Fitting an antibody to a charged helical face of a Radical SAM protein

This site on a Radical SAM protein poses a mixed chemical problem. Its helices display acidic and basic side chains close together, with aliphatic and aromatic ones among them. An antibody has to cover the nonpolar surface while leaving each charge either a partner or access to water.

Target sequence: MHPALLRQAAELSFNSGGCIKFDLKAWSEELHIALCGVSNKRTLENFTMLADYVKRRLTPPFLVASTLLIPGYIDKEEVSRIAAFISSLSPDIPYALLAFHPRFIMNDLPPTSKRHAQECLAEAKAQGLTNVRLGNINLLGDYY

Starting antibody Fv: VH: QVQLQESGPGLVKPSETLSLTCTVSGFSHPFFLNHWVRQAPGKGLEWLGVIEGSGETYYNTPFTSRLTISVDTSKNQFSLKLSSVTAADTAVYYCARSPSSAIDHWGQGTLVTVSS VL: EIVLTQSPDFQSVTPKEKVTITCRASQSVGFFLHWYQQKPDQSPKLLIKHINELQSGIPSRFSGSGSGTDFTLTINSLEAEDAATYYCQQDYDLPWTFGQGTKLEIK

Modelled complex:
């Protein structure tokens, strides 16, 4: 996308009090390609550009990030690297760690375990983020 | 500390191609924009173009037909080629780096003179 | 293309004086307006990012203000080392552009 077009779109959301919710699926490029079929380079560049707006409005948040905790693919090491990246831009960006539940695609995987989610939560907070939460917590259990 | 260093010939003949390389050393953020900016003697700064981490390039309007910016990530280098140069292209050429916004690191600059 | 017009082009200033440099954009640039200092025979140096974010290592006598199309760089108590050319720059819309520069000299 042309950088000026992204900034113009961001300005419209920013000035209206809107929030951009941004899914950061994986840090490793190879893993991102394996999960999504495309590189994460553009995604990370776009997130970085949107982060310019964060300190200009902290409440309500302009930009929030999320990561789906897919068992066997997205572990605490991946979350640590994503969280460090977010924190390097602004520690005030809210980050949600979402519990995974298999449905149609990847139905051979268990749901996210409580231990997996808690380890990722602790790791994300350790990277200096001030607003980290677990999402879809009703899906968590002792699967592994 | 991130450092940028321009290299290439300081003298180029009219109608030929000006070719420069910027070598980036030190630790940097994983995502950055790589710029070329020039300054004719006694004049102001002129932005030439940028290459993104994705490989996309954007050039200032007067240069779209003559300018190529490329990157070699394995060598931490990015390059400038400006074809069909004239005396008007005589300038100090800076390579520079920014995150998403604001150029926070500059090379020392290299004078390129276009002369017969 | 967004044209940035600085004022004045040149100013000779006594140490300890307050100096104000303006930058006017031909259309809104949001907060994507930055200030650079270039001393003779040196590379430009980023002073202020996003209108008013003073960069690490830059003295607190430098400040920035403004919005939209009208921006100001202020040096509250000029020191001899501040003799330089100052540029505003926008990266809101392509192509990125610089102002023509403001040269400050010490009397």
């Amino acid at each position: 996308m042309h950088p000026a077009l992204l900034r113009q779109a961001a300005e419209l959301s920013f000035n209206s009090g809107g929030c951009i919710k941004f899914d950061l699926k994986a840090w490793s490029e190879e893993l991102h390609i394996a999960l999504c079929g495309v590189s994460n380079k553009r995604t990370l560049e776009n997130f970085t550009m949107l982060a310019d707006y964060v300190k200009r409005r902290l409440t309500p948040p302009f930009l929030v990030a999320s990561t789906l905790l897919i068992p066997g693919y997205i572990d605490k090491e991946e979350v640590s690297r994503i969280a460090a990246f977010i924190s390097s831009l602004s520690p005030d960006i809210p980050y949600a760690l979402l519990a995974f539940h298999p449905r149609f695609i990847m139905n051979d995987l268990p749901p996210t375990s409580k231990r997996h989610a808690q380890e990722c939560l602790a790791e994300a907070k350790a990277q200096g983020l001030t607003n980290v939460r677990l999402g879809n917590i009703n899906l968590l259990g002792d699967y592994y | 500390q991130v450092q940028l260093q321009e290299s290439g010939p300081g003298l180029v003949k009219p109608s030929e191609t000006l070719s420069l390389t910027c070598t980036v050393s030190g630790f940097s953020h994983p995502f950055f924009l790589n710029h070329w900016v020039r300054q004719a003697p006694g004049k102001g700064l002129e932005w030439l173009g940028v290459i993104e981490g994705s490989g996309e390039t954007y050039y200032n309007t007067p240069f779209t037909s003559r300018l190529t910016i490329s990157v070699d990530t394995s060598k931490n280098q990015f390059s400038l080629k400006l074809s069909s140069v004239t005396a008007a292209d005589t300038a100090v050429y800076y390579c520079a780096r920014s995150p998403s916004s604001a150029i926070d690191h500059w090379g020392q600059g290299t004078l390129v003179t276009v002369s017969s | 293309e967004i044209v940035l017009t600085q004022s004045p082009d040149f100013q000779s200033v006594t140490p300890k004086e307050k100096v104000t440099i303006t930058c006017r954009a031909s259309q809104s640039v949001g907060f994507f307006l930055h200030w650079y200092q270039q001393k003779p025979d040196q590379s430009p140096k980023l002073l202020i990012k996003h209108i008013n974010e003073l960069q690490s290592g830059i003295p607190s006598r430098f400040s920035g203000s403004g919005s939209g199309t009208d921006f100001t760089l202020t040096i509250n108590s000029l020191e001899a080392e501040d003799a330089a050319t100052y540029y505003c720059q926008q990266d809101y819309d392509l192509p990125w552009t610089f102002g023509q520069g403001t040269k400050l000299e010490i009397k």

All structures and binding outcomes here are predicted, not measured. Numbering runs sequentially along each chain rather than by an antibody scheme. Each round is compared with the baseline, the best design so far.

Round 1 swaps light-chain Ile51 to Ala and Asp93 to Ser. The variant is predicted to perform worse than the baseline. Ile51 only grazes target Arg56, while Asp93 rests against target Ala4. The variant cannot be placed reliably on the target, so its contacts offer no explanation, and both swaps are dropped.

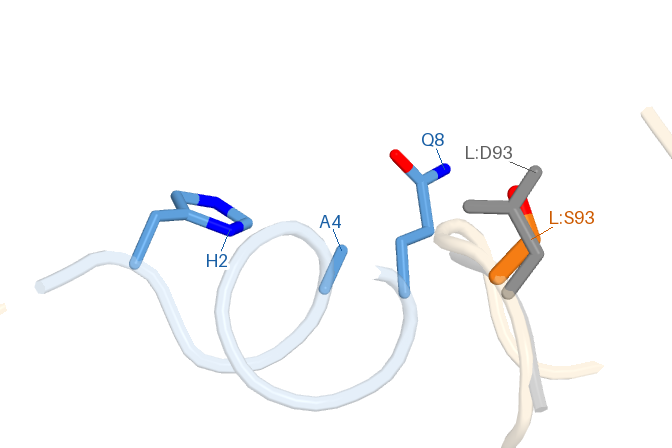
Light-chain Asp93 to Ser, with the old side chain gray, the new one orange, and target His2, Ala4 and Gln8 blue. Dashes in these pictures mark polar contacts in a single prediction; the discussion ignores those that don't recur across predictions.

Round 2 swaps heavy-chain Phe31 to Tyr and Glu52 to Tyr. The computed outcome for target engagement is an improvement. Glu52 forms a salt bridge with target Arg42 but sits near the like charge of Glu45; Tyr52 instead lies against target Pro3 and Glu45. Tyr31 keeps target Trp27 and Leu44, trading Phe85 for Lys41. Relief of charge repulsion is a plausible reason, though neither swap is tested alone. Both enter the baseline.

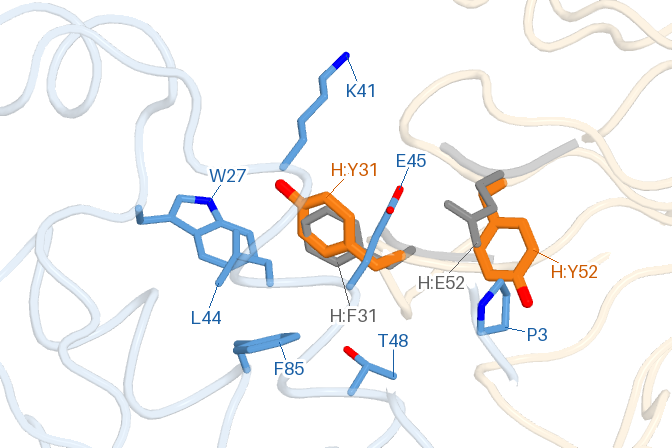
Heavy-chain Phe31 to Tyr and Glu52 to Tyr, with target Pro3, Trp27, Lys41, Leu44, Glu45 and Phe85.

Round 3 checks light-chain Gly30 to Ser in silico, and it looks like an upgrade. Glycine has no stable contact, whereas serine hydrogen-bonds to target Glu11. Light-chain Asp91 also regains a backbone hydrogen bond to target Arg7 that disappeared in round 2. A small hydroxyl probably gives the acid a partner without crowding it. Ser30 is carried forward.

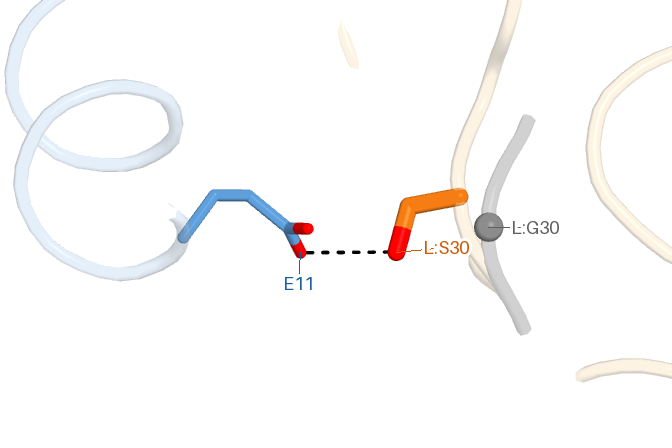
Light-chain Gly30 to Ser, beside target Glu11.

Round 4 swaps light-chain Ser30 to His and Asp93 to Val. Edited this way, the antibody is predicted to bind less strongly. His30 still hydrogen-bonds to target Glu11 and also presses against it, while Val93 loses a faint contact with target Ala4. These small differences do not explain the loss, and the baseline stands.

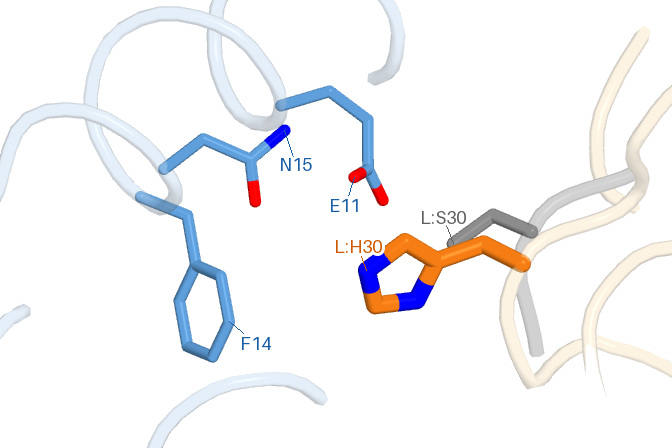
Light-chain Ser30 to His, with target Glu11, Phe14 and Asn15.

In round 5, heavy-chain Ser54 to Thr and light-chain Phe32 to Tyr are together expected to lower affinity. Thr54 reaches target Lys41 and Arg42 and keeps the backbone hydrogen bond to Glu45, but loses the side-chain one. Tyr32 gives up target Asp52, and light-chain Tyr92 shifts from target Arg7 and Glu11 to Gln8. Either swap could be costly, and neither is kept.

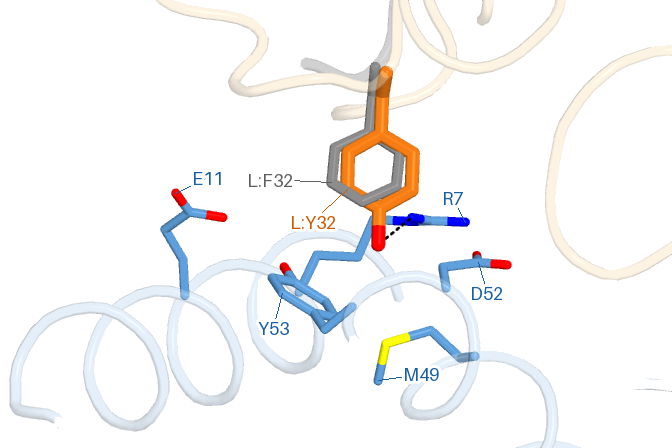
Light-chain Phe32 to Tyr, with target Arg7, Glu11, Met49, Asp52 and Tyr53.

Round 6 swaps light-chain Phe32 to Trp and Leu94 to Phe, which, as modelled, may make the antibody a less potent binder. Trp32 retains the old contacts, adds target Met49 and hydrogen-bonds to Tyr53. Phe94 covers target His2 and Pro3, where leucine only brushes His2. Light-chain Asp91 gains a salt bridge to target Arg7, but light-chain Tyr92 loses target Glu11. The contacts give no clear reason for the decline, and the baseline stays.

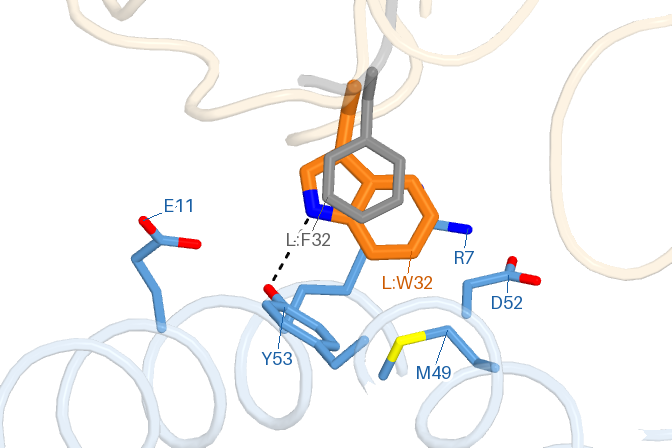
Light-chain Phe32 to Trp, with target Arg7, Met49, Asp52 and Tyr53.

Round 7 swaps light-chain Asp93 to Gly, and the variant is predicted to perform on par with the baseline. The aspartate only skims target Ala4, and glycine makes no lasting contact. This side chain appears to contribute little, though the baseline retains it.

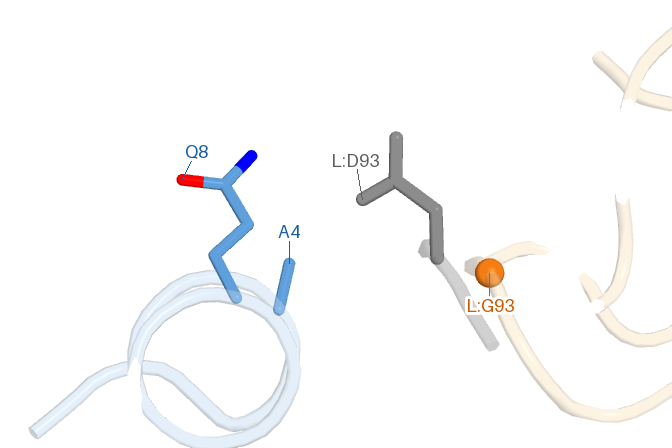
Light-chain Asp93 to Gly, near target Ala4 and Gln8.

Round 8 swaps light-chain Phe32 to Tyr alone. The computed outcome is a loss. Phenylalanine nestles among target Arg7, Asp52 and Tyr53; tyrosine gains a hydrogen bond to Tyr53 but again loses Asp52. Taken with the tryptophan variant, this suggests that the spot prefers a plain ring to a larger one bearing a polar group. Phe32 stays.

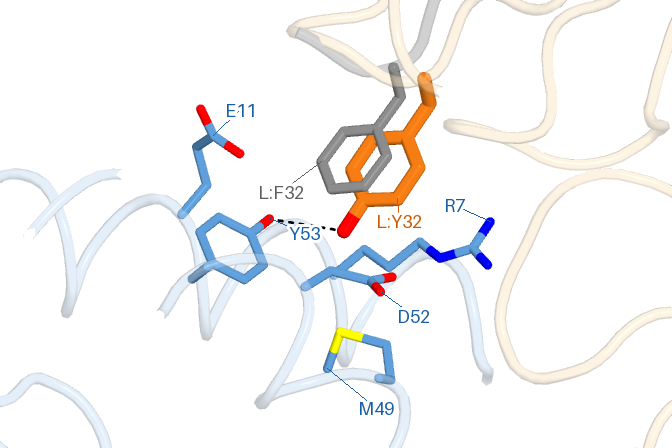
Light-chain Phe32 to Tyr, among target Arg7, Asp52 and Tyr53.

Round 9 swaps heavy-chain Tyr31 to Ile, Asn34 to Asp, Glu56 to Asp and Pro99 to Ile. Checked in silico, the set looks like an upgrade. In the current baseline, Tyr31 no longer holds a steady contact, whereas Ile31 fits against target Leu44, Glu45, Thr48 and Phe85. Asp56 preserves the salt bridge to target Arg42. Before and after, position 34 has no stable contact and position 99 merely grazes target Thr48. A branched hydrocarbon plausibly suits the largely nonpolar patch, but Ile31 cannot be credited separately. All four swaps join the baseline.

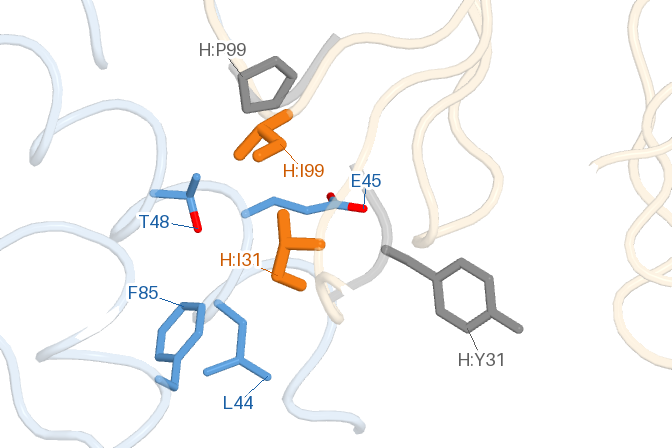
Heavy-chain Tyr31 to Ile and Pro99 to Ile, with target Leu44, Glu45, Thr48 and Phe85.

Round 10 swaps heavy-chain Pro30 to Tyr and Ser101 to Arg. With these changes, the antibody is predicted to bind less strongly. Tyr30 keeps target Trp27 but exchanges Phe85 for Lys41 and Leu44. Arg101 meets target Met49, where serine brushes Asp52. Meanwhile, heavy-chain Ile31 and Ser100 both lose target Thr48, and light-chain Phe32 loses target Arg7. The added bulk may unsettle neighboring contacts, and both swaps are dropped.

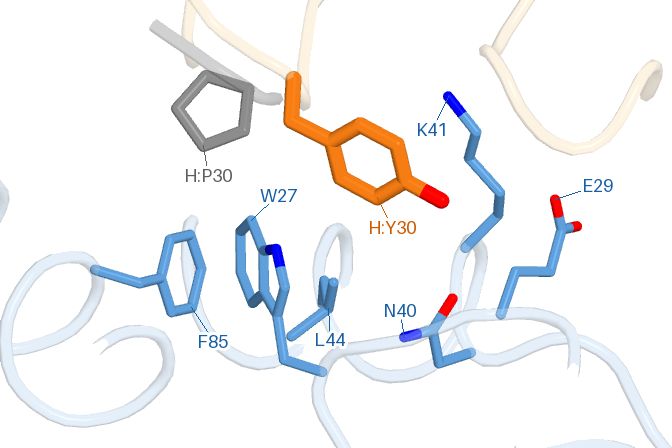
Heavy-chain Pro30 to Tyr, with target Trp27, Lys41, Leu44 and Phe85.

In round 11, heavy-chain Ile31 to Asn and light-chain Tyr92 to Asn are expected to lower affinity. Asn31 keeps only target Leu44 from isoleucine's patch. Asn92 hardly reaches target Arg7 and Glu11, against which the tyrosine lies. Short polar amides seem to supply too little packing surface, though each swap's share is unknown. The baseline is unchanged.

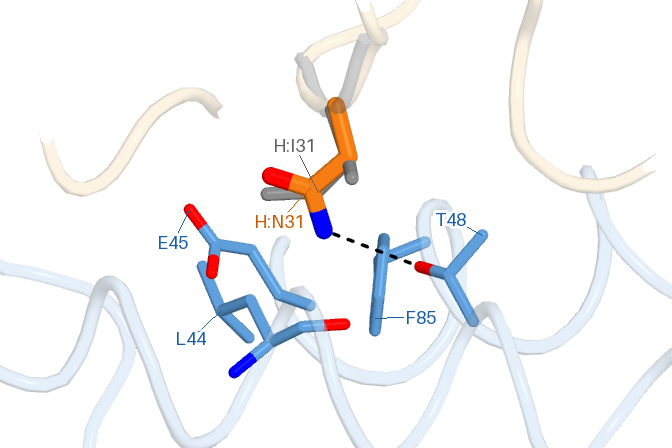
Heavy-chain Ile31 to Asn, with target Leu44, Glu45, Thr48 and Phe85.

Round 12 swaps heavy-chain Gly53 to Pro, which, as modelled, may leave binding about equally potent. Proline has no backbone NH, and glycine's backbone hydrogen bond to target Glu45 gives way to packing against that residue. Heavy-chain Ile31 also loses touch with it. The gain and losses may roughly cancel, and Gly53 remains.

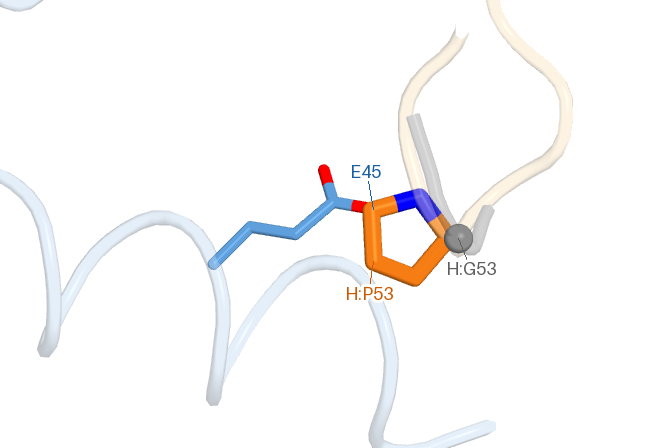
Heavy-chain Gly53 to Pro, beside target Glu45.

Round 13 swaps heavy-chain Ile31 to Trp and light-chain His50 to Arg. The variant is predicted to perform far worse than the baseline. Trp31 touches the same residues as isoleucine, and Arg50 adds a salt bridge to target Asp52. However, heavy-chain Gly53 and light-chain Asn52 lose their hydrogen bonds to target Glu45 and Arg56, respectively, and heavy-chain Ser100 leaves target Thr48. One or both larger side chains may push the loops out of position. Neither is kept.

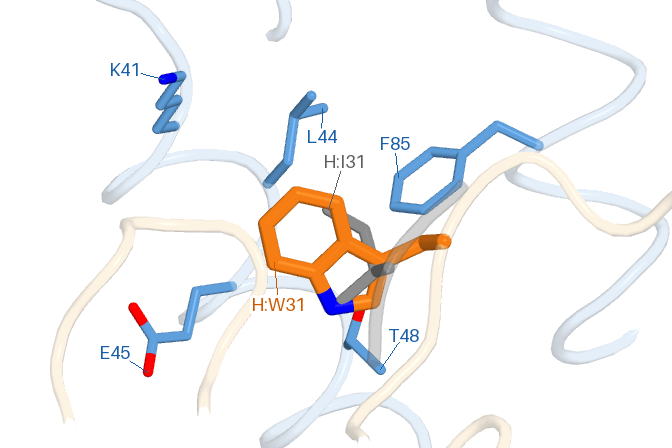
Heavy-chain Ile31 to Trp, with target Lys41, Leu44, Glu45, Thr48 and Phe85.

Round 14 swaps heavy-chain Asp56 to Gly and Ser100 to Asn, plus light-chain Lys49 to Glu and Tyr92 to Gly. The computed outcome is a large loss. No reliable complex emerges, so any explanation rests on the old contacts. The glycines remove the acid paired with target Arg42 and the ring against target Arg7 and Glu11. Asn100 replaces a hydroxyl bonded to target Asp52, and Glu49, in the framework, may put a like charge near that same acid. The baseline stands.

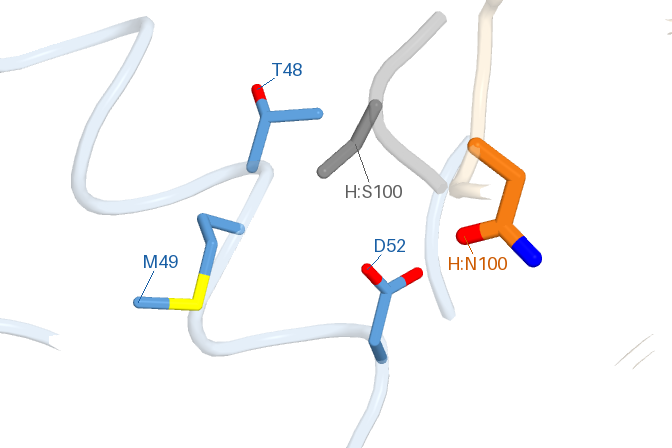
Heavy-chain Ser100 to Asn, laid onto the earlier design's pose, with target Thr48, Met49 and Asp52.

Round 15 checks heavy-chain Ser100 to Trp in silico, and it looks like a downgrade. Serine sits against target Thr48 and hydrogen-bonds to Asp52. Tryptophan gives up both for contact with target Glu45 and Met49, which apparently cannot make up for a well-placed hydroxyl. Ser100 stays.

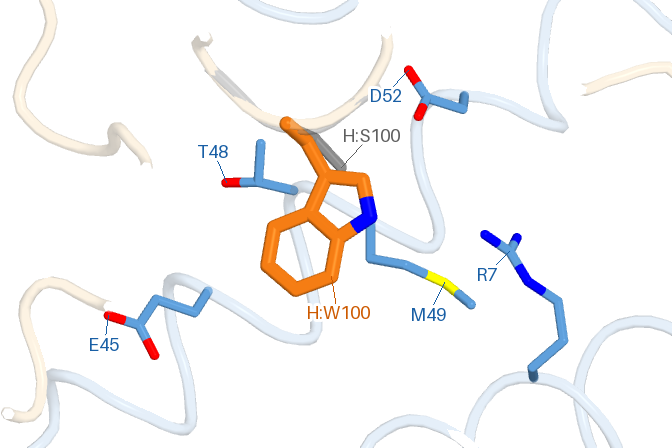
Heavy-chain Ser100 to Trp, with target Arg7, Glu45, Thr48, Met49 and Asp52.

The best design overall is the round 9 baseline, predicted to bind far better than the start. It carries heavy-chain Ile31, Asp34, Tyr52, Asp56 and Ile99, plus light-chain Ser30.

Final antibody Fv: VH: QVQLQESGPGLVKPSETLSLTCTVSGFSHPIFLDHWVRQAPGKGLEWLGVIYGSGDTYYNTPFTSRLTISVDTSKNQFSLKLSSVTAADTAVYYCARSISSAIDHWGQGTLVTVSS VL: EIVLTQSPDFQSVTPKEKVTITCRASQSVSFFLHWYQQKPDQSPKLLIKHINELQSGIPSRFSGSGSGTDFTLTINSLEAEDAATYYCQQDYDLPWTFGQGTKLEIK

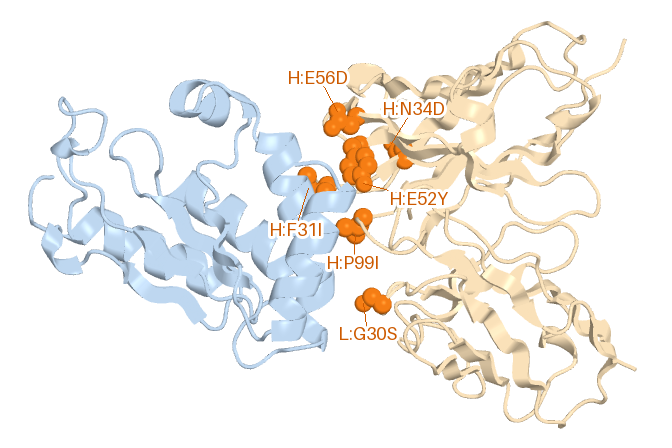
The final complex, with the target pale blue, the antibody pale orange, and side chains that differ from the start as orange spheres.

On the heavy chain, the predictions favor compact nonpolar residues at 30 and 31, proline and isoleucine, over target Trp27, Leu44, Thr48 and Phe85. They favor neutral partners for target Glu45 at positions 52 to 54, an acid at 56 for target Arg42, and a small hydroxyl at 100 for target Asp52.

On the light chain, they favor serine at 30 for target Glu11, phenylalanine at 32 among target Arg7, Asp52 and Tyr53, and tyrosine at 92 against target Arg7 and Glu11. Light-chain Phe31, His50, Asn52 and Glu53 cover the stretch from target Asp52 to Arg56, though none is varied alone.

The clearest things to avoid are tyrosine at light-chain 32 and tryptophan at heavy-chain 100. The combined swaps also caution against an acid beside target Glu45, against stripping away packing surface, and against bulk that makes new contacts at the expense of its neighbors' existing ones.